# Substitutions in a minibinder against a phosphohydrolase

The target is a phosphohydrolase from Pseudomonadota.

Target sequence: MKQSDMLGMLDFLHQAEQLKDTLRSAHTTQGRKESTAEHTWRLCLMAMLFEREMPEIDHAKLMQMCVIHDLGEAISGDIAAVDQDPSIDKSHQERLDLQTLIAPLNQSMQQHILALWDEYEQAETPEAKVAKGLDKLETLIQHNQGLNPDDFDYEFNLHYGKKYTDQHPLLAAIREIVDQDTAAKVKSTGHR

Starting minibinder, the first template: MRKRLSDMTQSEQFREMRAYARARKRGRKRRPEDAEDERIFRRAFRKQYGDADEEDFQLYMAMQ

Structure prediction before any mutation:
Amino acid sequence: MKQSDMLGMLDFLHQAEQLKDTLRSAHTTQGRKESTAEHTWRLCLMAMLFEREMPEIDHAKLMQMCVIHDLGEAISGDIAAVDQDPSIDKSHQERLDLQTLIAPLNQSMQQHILALWDEYEQAETPEAKVAKGLDKLETLIQHNQGLNPDDFDYEFNLHYGKKYTDQHPLLAAIREIVDQDTAAKVKSTGHR
Amino acid sequence: MRKRLSDMTQSEQFREMRAYARARKRGRKRRPEDAEDERIFRRAFRKQYGDADEEDFQLYMAMQ
Repeated sequence: MKQSDMLGMLDFLHQAEQLKDTLRSAHTTQGRKESTAEHTWRLCLMAMLFEREMPEIDHAKLMQMCVIHDLGEAISGDIAAVDQDPSIDKSHQERLDLQTLIAPLNQSMQQHILALWDEYEQAETPEAKVAKGLDKLETLIQHNQGLNPDDFDYEFNLHYGKKYTDQHPLLAAIREIVDQDTAAKVKSTGHR
Repeated sequence: MRKRLSDMTQSEQFREMRAYARARKRGRKRRPEDAEDERIFRRAFRKQYGDADEEDFQLYMAMQ
């Protein structure tokens, strides 16, 4: 490996640290907002736990896809061109931000990461569909666990992401269990 | 005196978003000045549902 490649990798890793500071609206049970890095970590943990129940899936690709799927959120955070110009697609802006973040890497690695991200966004391959389903499940689990405002509306969570979680039998079965917790929260908050 | 929508918390913006959706379902007509509020609503929605698309947003609004 050339020294220039190693320096590019270190520069990329320095820039990717931003995901630790990129906050999502979901809260932990201790009341702080989770970071994108923490969301991604648990998403990858879920992919590992379910691996043997999905023997048809290329798990090396799934894991890499999960690791990189939100890298494009490191730069924009809450200040994206899409917020100032509604004609700009959020997915297009995220891809541009991803290209900026990976630019220090050699061309082969840049092409690899972009191909994974494009596959994830298209959601046509089994791996991409599973990655999307896991992402939705992680979000729903965190909403049910987190310390949320008293008026948090859980009813939409019974619908959110079903087009992806329904596409694999294991994810659908897990989703049913998660939805029982969601439904209990709808009952306890639905009297507003 | 009511805060400007952009100065509200995430939770407050969601309450305003739901009220707007309900008013629209009851027949309130969309006005040109609503465009800024709708941008703020979409941003608030996507902060809660990060990988959500426009179909997700429209379903949420329809359910209110």

All structures and effects described here are computed predictions, and none has been confirmed by experiment.

The first variant changes Lys25 to Arg in the binder's first helix, and predicted binding is about the same. Neither side chain keeps a steady hold on the target, so exchanging one positive residue for another probably matters little here. A salt bridge appears elsewhere, between binder Arg43 and target Asp83, without evident benefit. The template keeps Lys25.

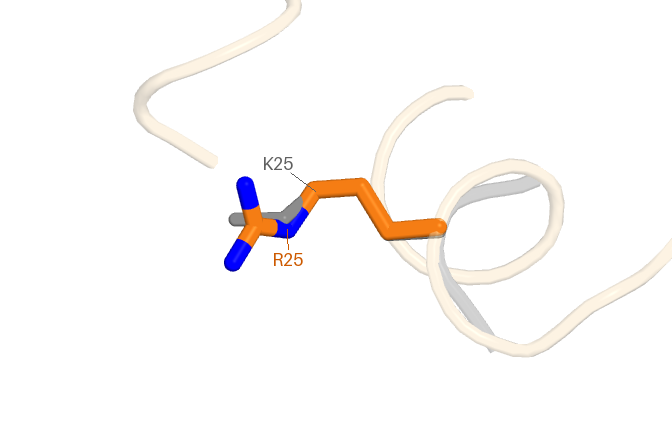
Lys25 to Arg, with the old side chain gray and the new one orange; target residues, blue in close-ups, are too distant to be drawn here. The close-ups each come from a single predicted structure, whose polar contacts are dashed; only those that persist from model to model count as bonds in the text.

Changing Gln48 to Phe in the second helix together with Tyr60 to Pro in the third makes predicted binding much weaker. In the template, Gln48 makes backbone hydrogen bonds with target Ser25 and His143 and rests against Phe152, while Tyr60 lies against target Phe156. The variant cannot be placed reliably on the target, so its contacts are unknown. Proline may disrupt the helix, or phenylalanine may crowd its site. Neither is kept.

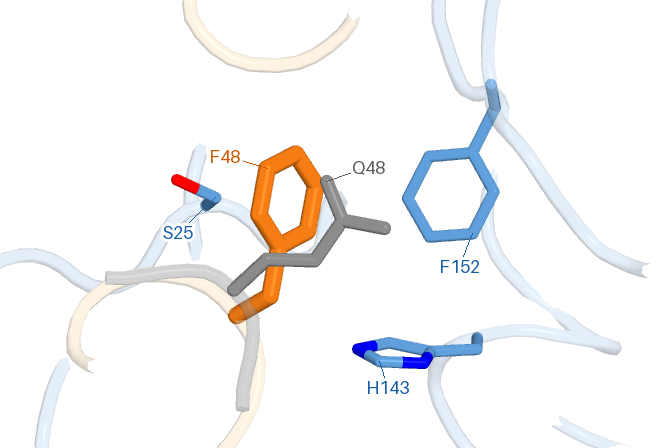
Gln48 to Phe, with target Ser25, His143 and Phe152.

With Lys47 to Asn in the second helix, predicted binding is essentially unchanged. Asparagine gives up the lysine's salt bridge to target Asp78 but still bonds to target Ser25 through the backbone. Binder Arg18 meanwhile pairs with target Asp153, which may offset the loss. Lys47 stays.

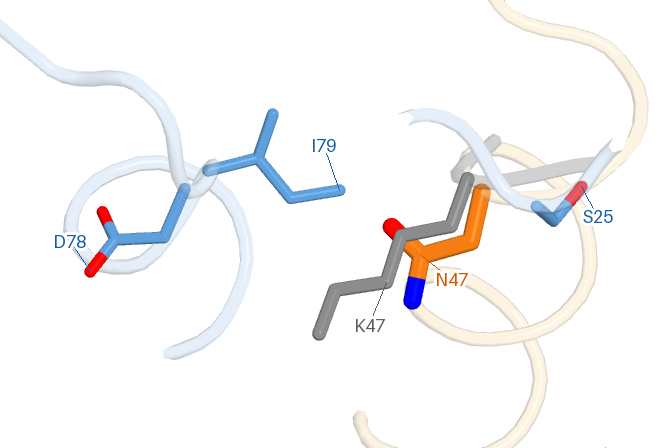
Lys47 to Asn, with target Ser25, Asp78 and Ile79.

Tyr49 to Leu, in the loop after the second helix, weakens predicted binding. The tyrosine nestles among target His143, Phe156, Asn157 and Tyr160 and hydrogen bonds to Asn157. Leucine still meets the aromatic residues but loses Asn157, as might be expected of a shorter side chain without a hydroxyl. The salt bridge from binder Arg15 to target Asp151 also disappears. The template retains Tyr49.

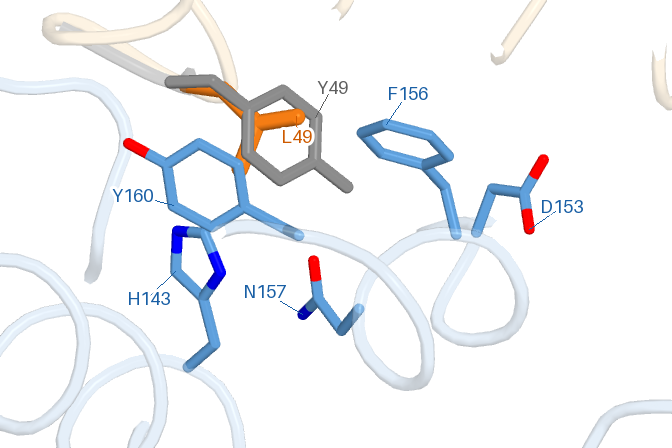
Tyr49 to Leu, with target His143, Phe156, Asn157 and Tyr160.

The next variant combines Gln48 to Ala with Tyr49 to Met, and predicted binding is much weaker. Alanine keeps a backbone hydrogen bond to target Ser25 but loses His143 and Phe152. Methionine lies among the target's aromatic rings without bonding to Asn157, and the whole binder shifts position. This variant cannot divide the cost between the substitutions, and both are dropped.

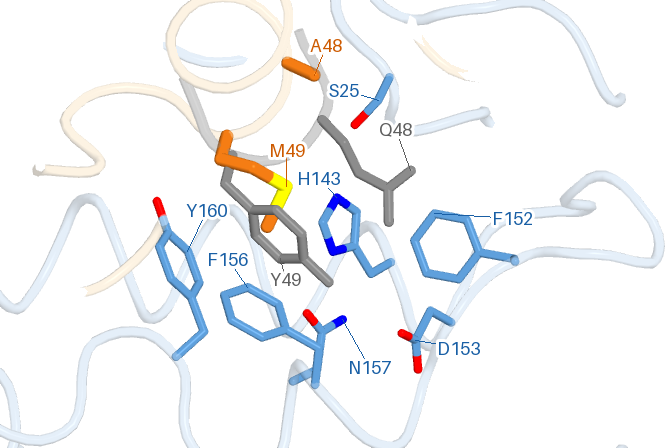
Gln48 to Ala and Tyr49 to Met, with target Ser25, His143, Phe152, Phe156, Asn157 and Tyr160.

Asp53 to Glu, further along the same loop, gives stronger predicted binding. Both acids form a salt bridge with target Lys163, but glutamate also touches target Tyr164 and hydrogen bonds to it. Its extra methylene probably lets the carboxylate reach both partners. At the binder's tail, Gln64 gains a hydrogen bond to target Asp153. Glu53 joins the template.

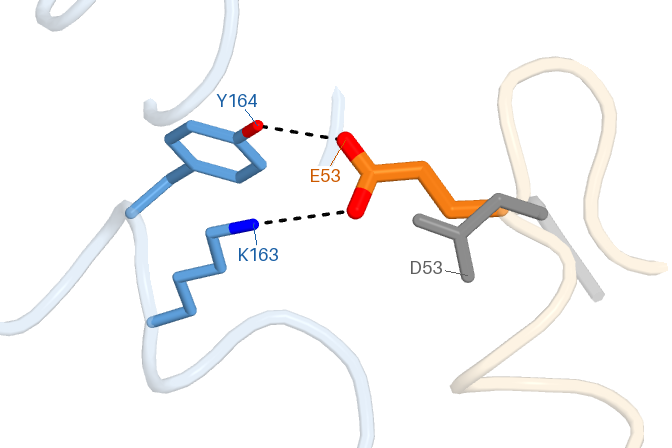
Asp53 to Glu, with target Lys163 and Tyr164.

Next door, Ala52 to Asp leaves predicted binding about where it was. Alanine only grazes target Lys136 and Tyr160, and aspartate only grazes target Lys90. The added charge forms no salt bridge, which may be why it brings nothing. Ala52 remains.

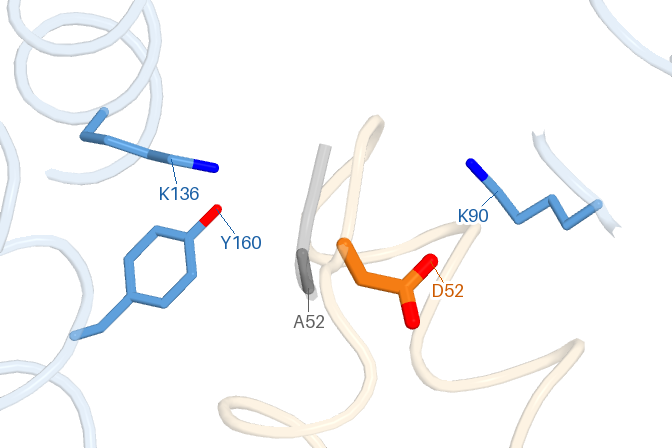
Ala52 to Asp, with target Lys90, Lys136 and Tyr160.

When Tyr49 to Met is made alone, predicted binding is much weaker. Methionine keeps contact with target Phe156 and Tyr160 but loses His143 and Asn157, suggesting that a flexible chain is a poor stand-in for a flat ring with a polar tip. This substitution could therefore account for much of the earlier loss alongside Ala48. It is not kept.

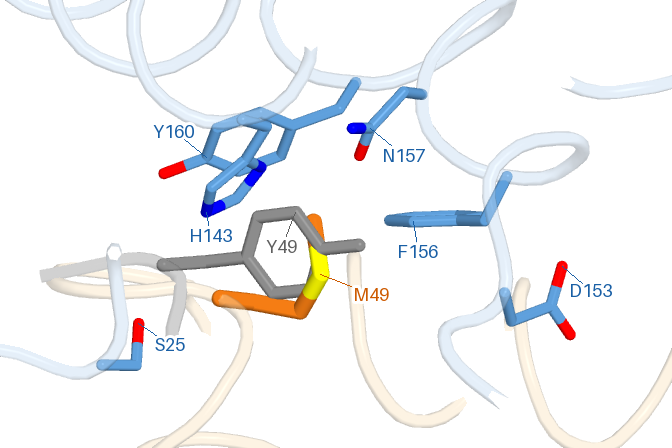
Tyr49 to Met, with target His143, Phe156, Asn157 and Tyr160.

Changing loop residue Asp51 to Tyr greatly weakens predicted binding. The aspartate sits in a patch of mixed charge on the target, forming salt bridges with Lys132 and Lys136 and a hydrogen bond with Tyr120, while lying close to the acidic Glu121 and Asp135. Tyrosine trades these neighbors for target Glu73, Lys90 and Ser91. Its ring may be too bulky for the original site, and the template is unchanged.

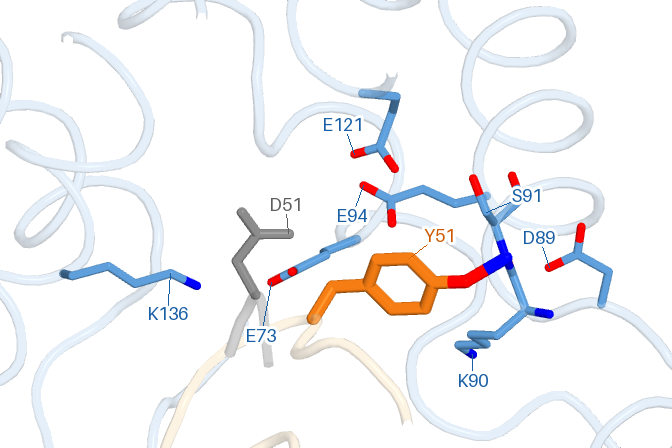
Asp51 to Tyr, with target Glu73, Lys90, Ser91, Glu121 and Lys136.

In the first helix, Ser11 to Val strengthens predicted binding. The template's serine only brushes target Pro149 and Asp151, whereas valine settles against Pro149. A small, branched hydrocarbon is a plausible match for proline's nonpolar ring. Val11 is carried forward.

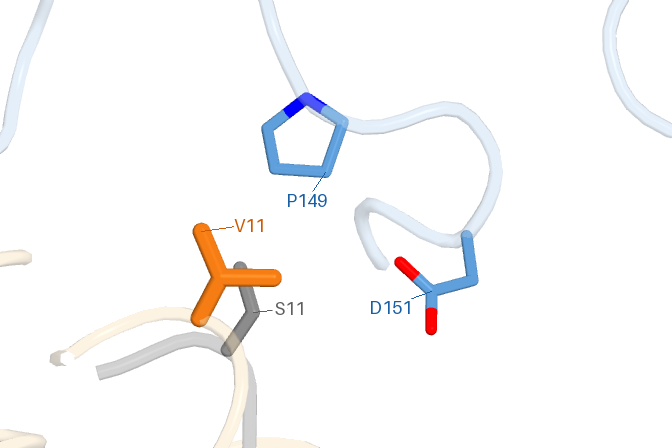
Ser11 to Val, with target Pro149 and Asp151.

After Tyr49 to Ile, predicted binding is far weaker. Isoleucine reaches target Phe156 and Tyr160 but neither His143 nor Asn157. The disturbance spreads, as binder Val11 leaves target Pro149 and binder Lys47 loses its backbone pairing with target Ser25. The tyrosine may thus help seat other parts of the binder, and it stays.

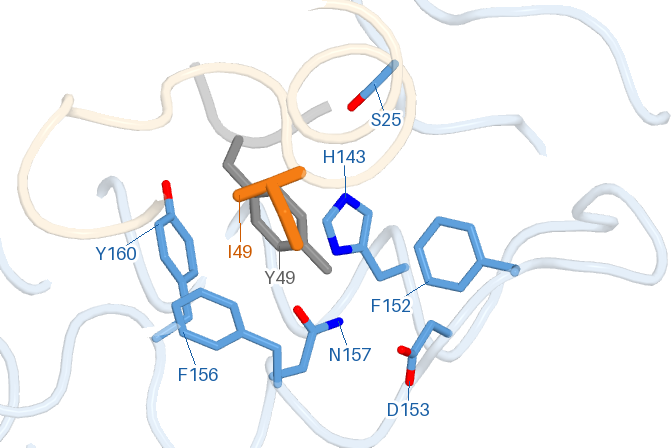
Tyr49 to Ile, with target Ser25, His143, Phe156, Asn157 and Tyr160.

Pairing Gln48 to Glu with Asp51 to Gly makes predicted binding stronger. In place of glutamine's backbone hydrogen bonds, glutamate fits against target Ser25 and His143 and hydrogen bonds to the histidine, while still touching Phe152. Glycine keeps the backbone hydrogen bond to target Lys136. It gives up the aspartate's links to target Tyr120 and Lys132, but also removes a negative charge near Glu121 and Asp135, which may relieve repulsion. Elsewhere, binder Gln10 gains a hydrogen bond to target Ser25, and binder Lys47 loses its salt bridge to target Asp78. Neither substitution can be credited alone, and both enter the template.

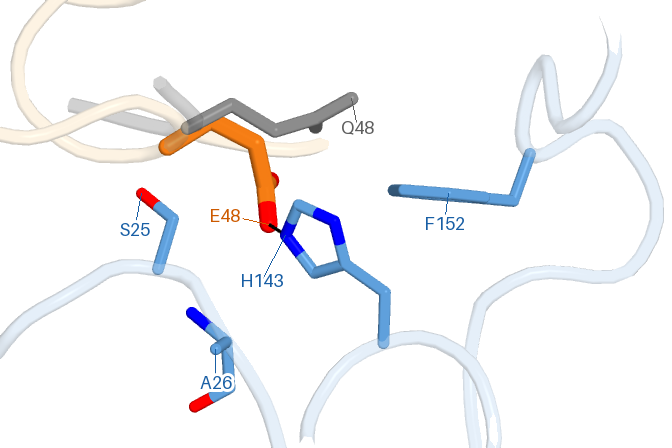
Gln48 to Glu, with target Ser25, Ala26, His143 and Phe152.

Glu48 to Leu has little effect on predicted binding. Leucine covers the same target residues, Ser25, His143 and Phe152, and adds Ala26, with a backbone hydrogen bond now linking it to His143. Filling this space may matter more than carrying a charge. The template keeps Glu48.

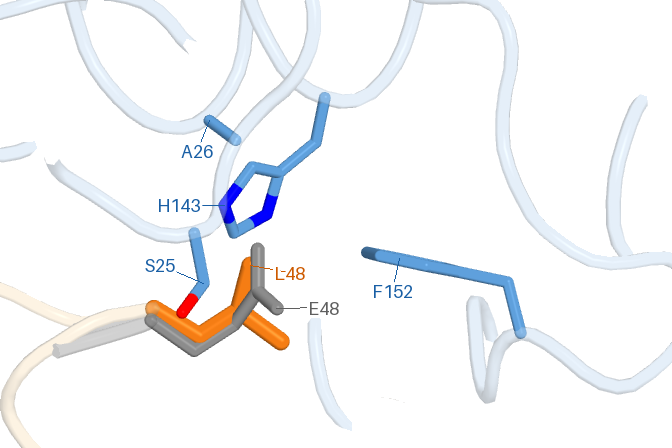
Glu48 to Leu, with target Ser25, Ala26, His143 and Phe152.

With Arg15 to Asn in the first helix, predicted binding becomes much weaker. Arginine lies against target Asp151 and forms a salt bridge with it, while the short, neutral asparagine hardly reaches it. Losing both reach and charge is the likely cause. Arg15 is retained.

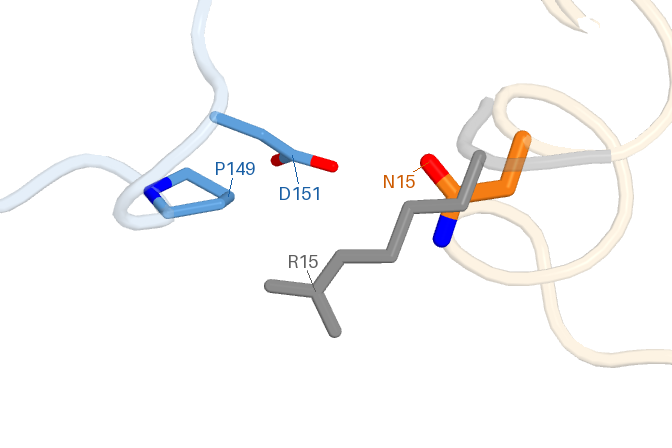
Arg15 to Asn, with target Pro149 and Asp151.

Back in the loop, Glu53 to Ile yields weaker predicted binding. Isoleucine's side chain can make neither the salt bridge to target Lys163 nor the hydrogen bond to target Tyr164, and it only skims the lysine. Together with the earlier aspartate, this suggests that the site rewards an acid of sufficient length. Glu53 stays.

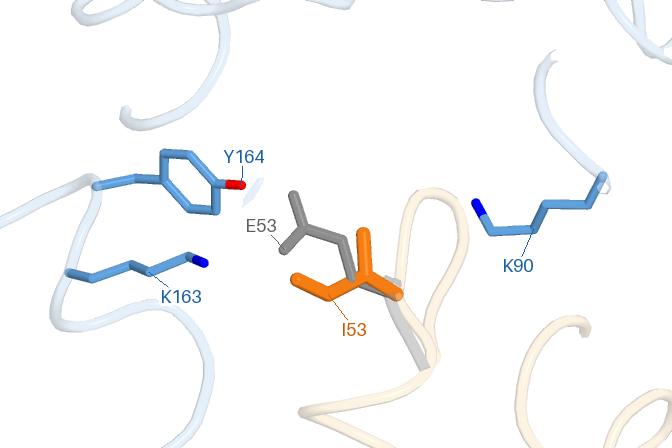
Glu53 to Ile, with target Lys90, Lys163 and Tyr164.

Combining Val11 to Ser with Glu48 to Val weakens predicted binding. Serine loses the close fit against target Pro149. Val48 still meets target Ser25 and Phe152 but holds His143 only through a backbone hydrogen bond. The earlier single substitution at position 11 suggests that serine contributes to the loss, while the share of Val48 is unknown. Neither is adopted.

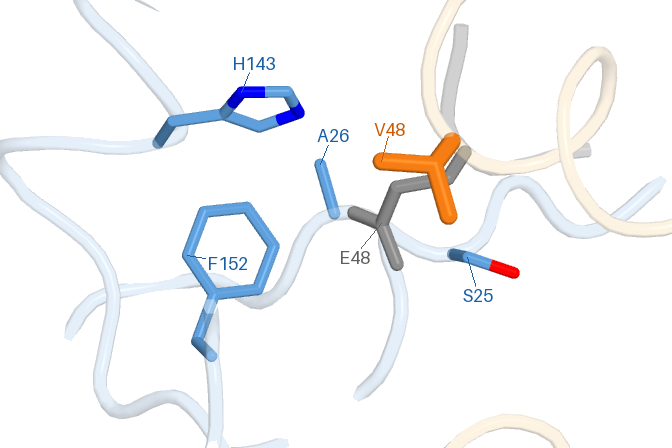
Glu48 to Val, with target Ser25, Ala26, His143 and Phe152.

The best design overall carries Ser11 to Val, Gln48 to Glu, Asp51 to Gly and Asp53 to Glu. Its predicted binding is much stronger than that of the starting design, and its interface is modelled with confidence.

Final sequence: MRKRLSDMTQVEQFREMRAYARARKRGRKRRPEDAEDERIFRRAFRKEYGGAEEEDFQLYMAMQ

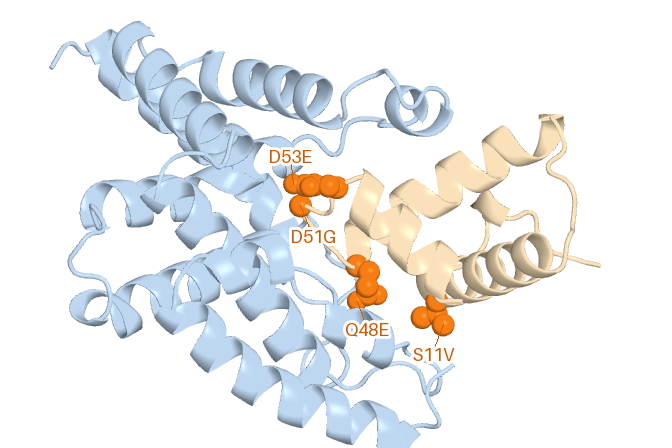
The final complex, with the target pale blue, the binder pale orange and the side chains that differ from the start as orange spheres.

Against this target, the predictions favor a tyrosine at binder position 49, set among target His143, Phe156 and Tyr160 and hydrogen bonded to Asn157. Binder Phe45, Leu59, Tyr60 and Met63 also gather around target Phe156, though none was varied alone. Beyond this aromatic center, the predictions favor long charged side chains with matching partners: arginine at 15 for target Asp151, and glutamate at 53 for target Lys163 and Tyr164. A small nonpolar valine at 11 suits target Pro149. Glutamate at 48 with glycine at 51 is favored as a pair, and leucine serves about equally well at 48.

The predictions argue against aliphatic replacements for Tyr49, a bulky ring at 51, and neutral residues that give up the salt bridges at 15 and 53. They also disfavor phenylalanine at 48 combined with proline at 60 in the third helix.